User: How does this 82-residue minibinder sit on its target, a bacterial DUF5615 domain-containing protein?

Target: MRILIDESLPRYLKQVLAEHSAFTVQEMGWAGIRNSELLAKAESNFDVLLTADKNLRYQQNLSGLALAIIVFPSNRLSVVKTLAPQVKDALSVIRQGEIIEL

Starting binder: QALTEREARRVYRRLKRRVRRNPRMRLVRLAIGRNLKTGHPLYGIYAPGLAKRIVIRVKKRTPRQAERRVMRAIRRYLRRMQ

Structure prediction before any mutation:
Amino acid sequence: MRILIDESLPRYLKQVLAEHSAFTVQEMGWAGIRNSELLAKAESNFDVLLTADKNLRYQQNLSGLALAIIVFPSNRLSVVKTLAPQVKDALSVIRQGEIIEL
Amino acid sequence: QALTEREARRVYRRLKRRVRRNPRMRLVRLAIGRNLKTGHPLYGIYAPGLAKRIVIRVKKRTPRQAERRVMRAIRRYLRRMQ
């Protein structure tokens, strides 16, 4: 899968997801852009967005997106490390246009 | 008709409580999600060391029906993976 890692999440996730094509928002040159613009760019270029933005699920502009979204409960490295198996499992079952909260 | 977000979250909280109270389910981890187009909730079930996780996608059910369906799936999941 093509995976976009949100700005606030640790780069460590690239190692966890080495079997996929994972890129950070920073690597794409998209740091600091508006959420609506980020979602549009992500939908055009990626299959899945990984984020720690818990408020994203409440945004009304998500309706109809083909992008899949996985939400982490924290962006702290220690927490993300413990969730590595869970994110891999979520990727194996998530469908286009679904959001899953770890 | 589909559960509202508030109803889906209430079901999720009740499931987590029931799983934590059952010693045979303490390794079970739950996730909540939804389909962004339809609003239909989904519930993910997995346990460390088991070969396969499952997802229960809920369409036209009451909160009580959704809770029972997910609990039944958890029990079946644990039996098959023993």

Model: Every structure and effect described here comes from computational prediction, not measurement. The binder's first strand pairs with a target strand: binder I32, R34 and the following loop's L36 form backbone hydrogen bonds with target E101, I99 and G97. Binder Y46, R53 and V55 meet a target helix at Q86, D89 and V93. Each chain has an R57: the binder's forms a salt bridge with target E98, and the target's with binder E5.

User: With that as the baseline, does L42V disrupt association with the target?

Model: Binder L42, on the second strand, rests against target E98 and I100. Association is predicted to suffer, so the baseline stays. Valine only grazes E98, which suggests it is too short to fill this space.

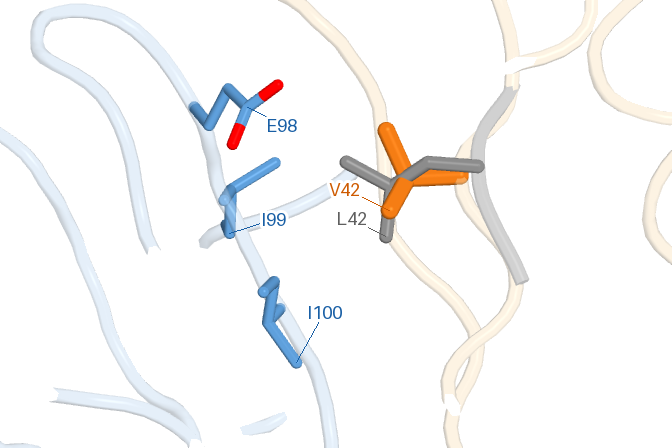
L42V beside target E98, I99 and I100, with the old side chain gray, the new one orange and target residues blue. These views use one predicted model apiece and draw its polar contacts as dashes; the discussion ignores those that don't recur across predictions.

User: What happens to affinity when G44L/R53N is introduced?

Model: Binder G44, on the second strand, has no stable contact, while loop residue R53 forms a salt bridge with target D89. Predicted affinity rises, and this mutant becomes the baseline. The leucine reaches target A90, and the asparagine hydrogen-bonds to target D89 and S92. Either substitution could help by fitting the helix more closely.

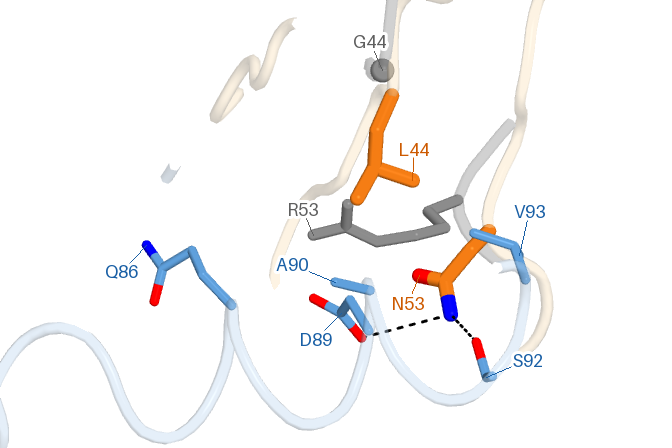
G44L/R53N beside target Q86, D89, A90, S92 and V93.

User: Is the binder's R57K mutant likely to gain or lose affinity?

Model: Besides pairing with target E98, this third-strand arginine lies against target R95 and hydrogen-bonds to the backbone of target V93. A large loss is predicted, so arginine stays. Lysine keeps the salt bridge but loses the packing and hydrogen bond, suggesting that charge alone is insufficient.

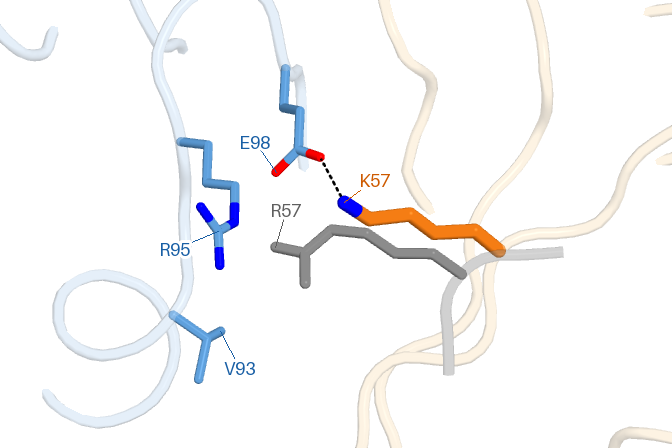
Binder R57K beside target V93, R95 and E98.

User: Would L44K be a step backward?

Model: Binder L44 touches target A90. The prediction is more like standing still, and leucine remains. Lysine lies along target D89, A90 and V93 and forms a salt bridge with D89. Its hydrocarbon stem may stand in for leucine.

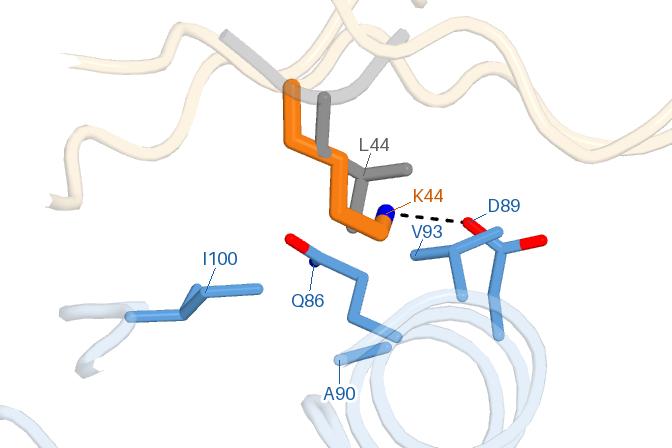
L44K among target Q86, D89, A90, V93 and I100.

User: True or false: compared with the baseline, R29T changes binding very little.

Model: Binder R29, on the first strand, only brushes target Q86. True, as modelled, so the baseline stands. Threonine makes equally little contact, as befits a peripheral position.

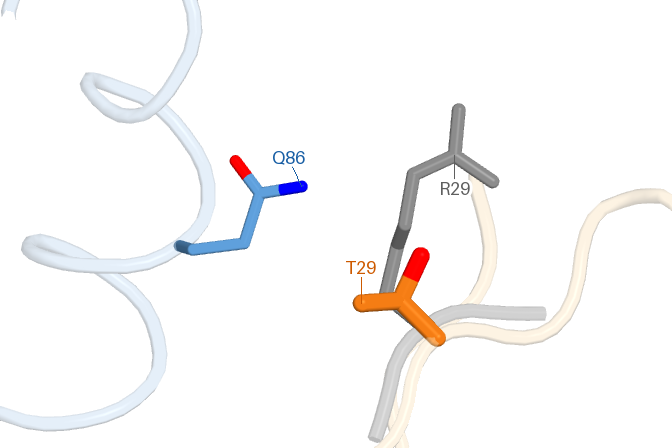
R29T near target Q86.

User: Categorise I32R: affinity-enhancing, affinity-reducing or affinity-neutral.

Model: Binder I32 meets target E101 through both packing and backbone pairing. The substitution is computed to be neutral and is not kept. Arginine preserves the backbone bond and adds a salt bridge to E101, so the backbone may matter more than the side chain.

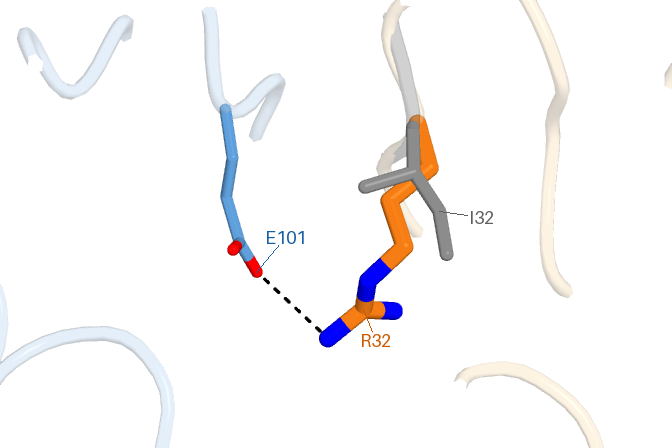
I32R beside target E101.

User: Does R34K disrupt association?

Model: Binder R34 pairs with and leans on target I99, and hydrogen-bonds to the backbone of target R57. Predicted association is unaffected, and the baseline stays. Lysine retains all these contacts, which probably explains the tolerance.

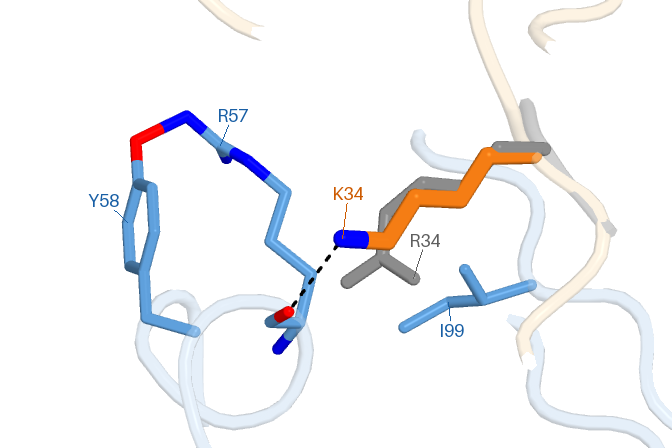
R34K beside target R57, Y58 and I99.

User: What happens to affinity with L42Y?

Model: Binder L42 still sits against target E98 and I100. Predicted affinity falls sharply, so leucine stays. Tyrosine touches both and adds a hydrogen bond to E98, but binder R57 loses its hold on target V93 and R95, and binder L44 shifts from target A90 to I100. The ring seems to crowd its neighbours, making leucine a better size than either tyrosine or valine.

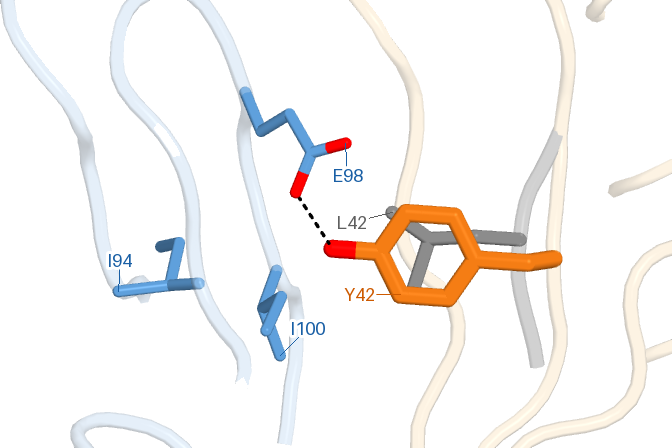
L42Y beside target I94, E98 and I100.

User: Assess whether E5R is likely to gain or lose affinity.

Model: In the current baseline, binder E5, on the first helix, only skims target R57 and Y58. Likely neither: affinity is expected to hold, and the baseline is unchanged. Arginine hydrogen-bonds to the backbone of target R57, apparently adding little at this edge.

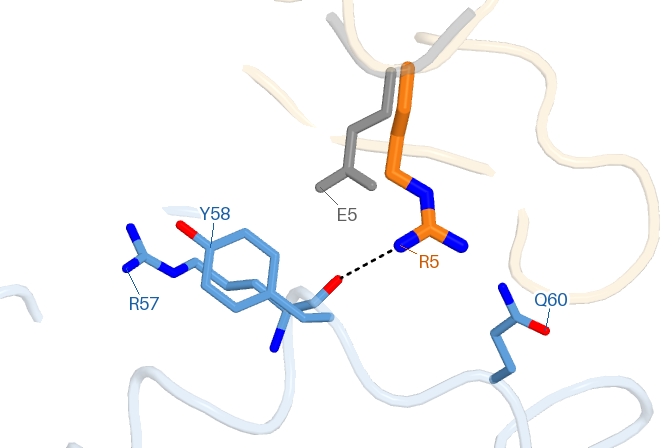
E5R near target R57, Y58 and Q60.

User: Would R57E in the binder be a step backward?

Model: That arginine engages target V93, R95 and E98. Yes, predicted binding worsens greatly, and the mutant is dropped. It cannot be placed reliably on the target, so its contacts are unknown. Glutamate would plausibly repel E98, and it cannot donate arginine's hydrogen bond.

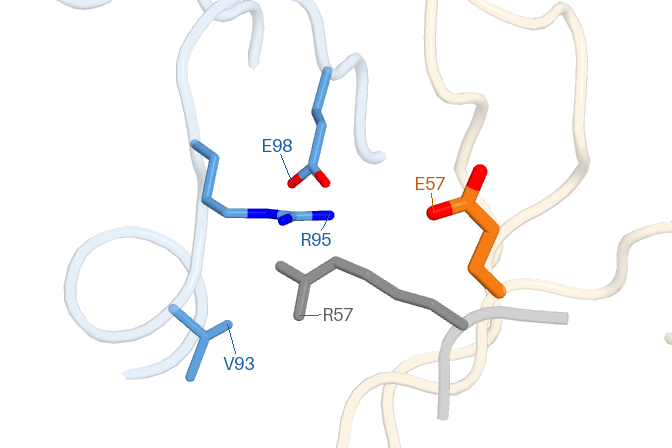
Binder R57E with target V93, R95 and E98.

User: True or false: G33Y changes binding very little.

Model: Binder G33 lies within the paired strand, scarcely touching target I99 and I100. False: modelled binding deteriorates severely, so glycine stays. No dependable bound arrangement emerges. There may be no room for a ring where the strands meet.

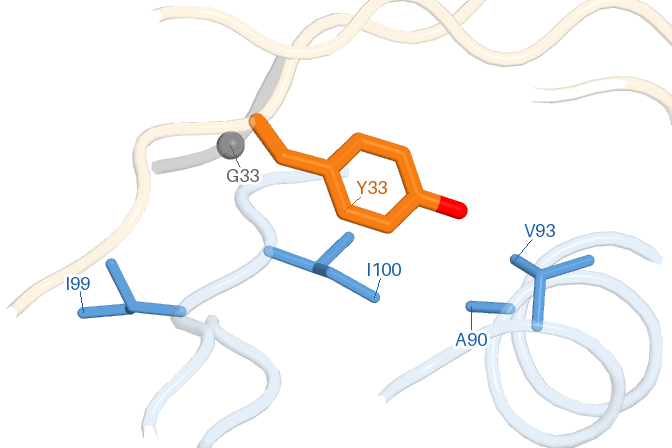
G33Y with target A90, V93, I99 and I100.

User: Is Y46F affinity-enhancing, affinity-reducing or affinity-neutral?

Model: Binder Y46, on the second strand, now rests on target D89. The substitution is predicted to enhance affinity and joins the baseline. Phenylalanine contacts target Q86, D89 and L102. Losing the hydroxyl may let the ring settle in without burying a polar group.

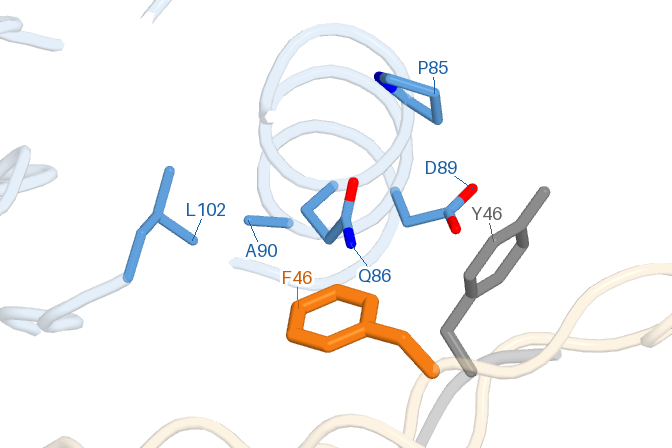
Y46F among target P85, Q86, D89, A90 and L102.

User: Does N53P disrupt association?

Model: Binder N53 touches target D89 and V93 and hydrogen-bonds to target S92. No, association is predicted to improve, making this the baseline. Proline keeps the packing without the hydrogen bond, while target V93 gains contact with binder K52 and loses it with binder L44. Proline may stiffen the loop in a suitable shape.

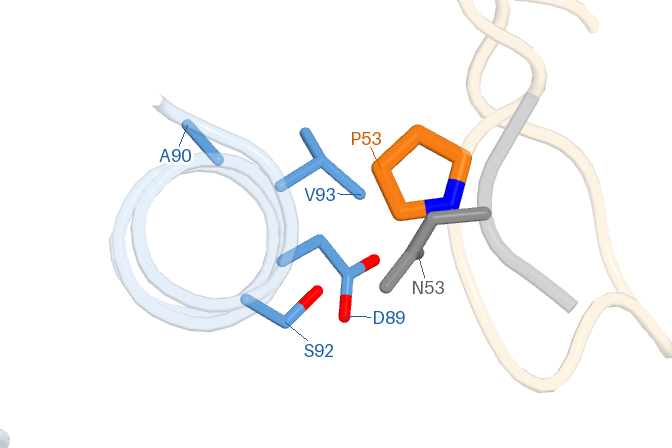
N53P beside target D89, A90, S92 and V93.

User: What happens to affinity with G33D/L36N?

Model: Binder G33 has little direct contact, whereas binder L36 nestles against target L62, G97 and I99. Computed affinity falls steeply, and the baseline stands. The mutant has no trustworthy placement. A charge at the strand pairing or a polar group on the hydrophobic patch could each be responsible.

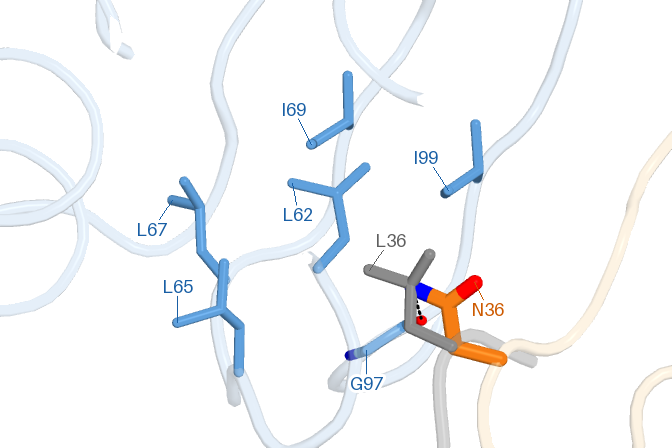
L36N with target L62, L65, L67, I69, G97 and I99.

User: Assess whether G33M/P53F is likely to gain or lose affinity.

Model: Binder G33 grazes target I99 and I100, and binder P53 lies against target D89 and V93. A large loss is expected, so neither substitution is kept. Methionine reaches target Q86, D89, A90, I100 and L102, and phenylalanine adds target S92, but binder L42, L44 and K52 each lose a contact. The added bulk may shift the binder, though neither substitution can be blamed alone.

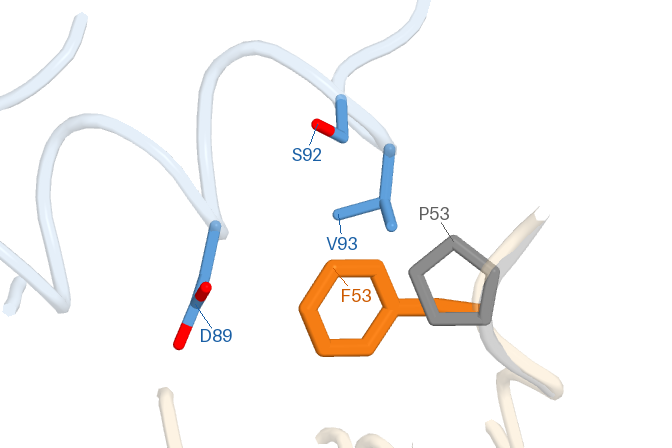
P53F beside target D89, S92 and V93, with the old binder laid onto the new pose.

User: Would I32L be a step backward?

Model: Binder I32 still pairs with and presses on target E101. Predicted binding stands still, and isoleucine remains. Leucine loses the packing but keeps the backbone bond, again suggesting that the pairing is what counts.

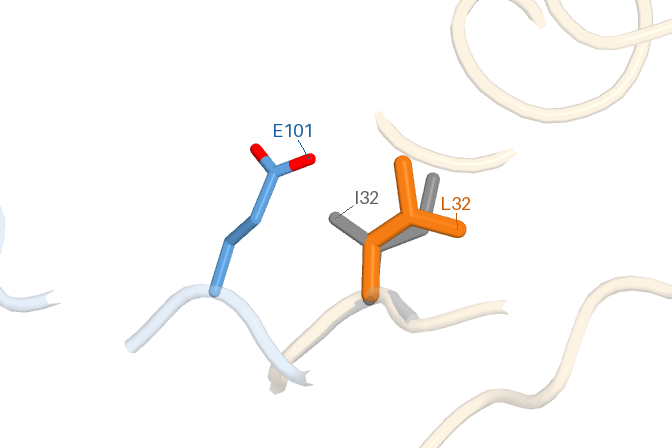
I32L beside target E101.

User: Which design ranks best overall?

Model: The one carrying G44L/Y46F/R53P relative to the start. It is predicted to bind far better than the starting design, with a confidently modelled interface.

Its sequence: QALTEREARRVYRRLKRRVRRNPRMRLVRLAIGRNLKTGHPLYLIFAPGLAKPIVIRVKKRTPRQAERRVMRAIRRYLRRMQ

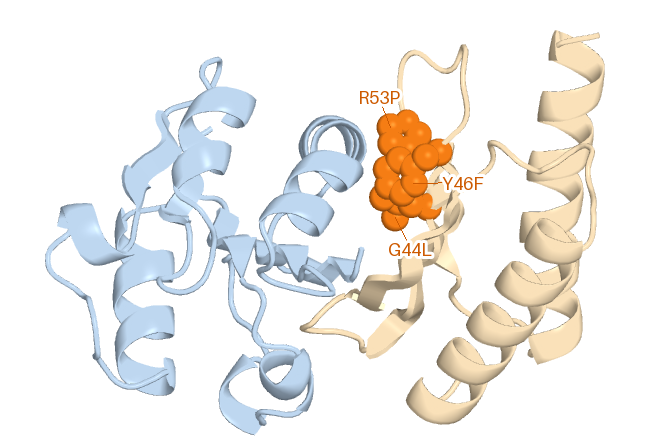
The final complex, with the target pale blue, the binder pale orange and the G44L/Y46F/R53P side chains as orange spheres.

User: What does this target want from a binder?

Model: The predictions favor backbone pairing with target G97, I99 and E101. Binder positions 32 and 34 tolerate the side chains tried, while L36 covers a hydrophobic patch, although it is never varied alone. They also favor leucine at binder position 42, against target E98 and I100, and arginine at binder position 57, for its combined salt bridge, packing and hydrogen bond. Facing the target helix, they prefer phenylalanine at binder position 46 and proline at 53, with leucine or lysine serving equally at 44.

They argue against shrinking or enlarging binder L42, or swapping binder R57 even for lysine. Binder G33 is also best left alone: every mutant replacing it fares far worse, though only G33Y isolates that position.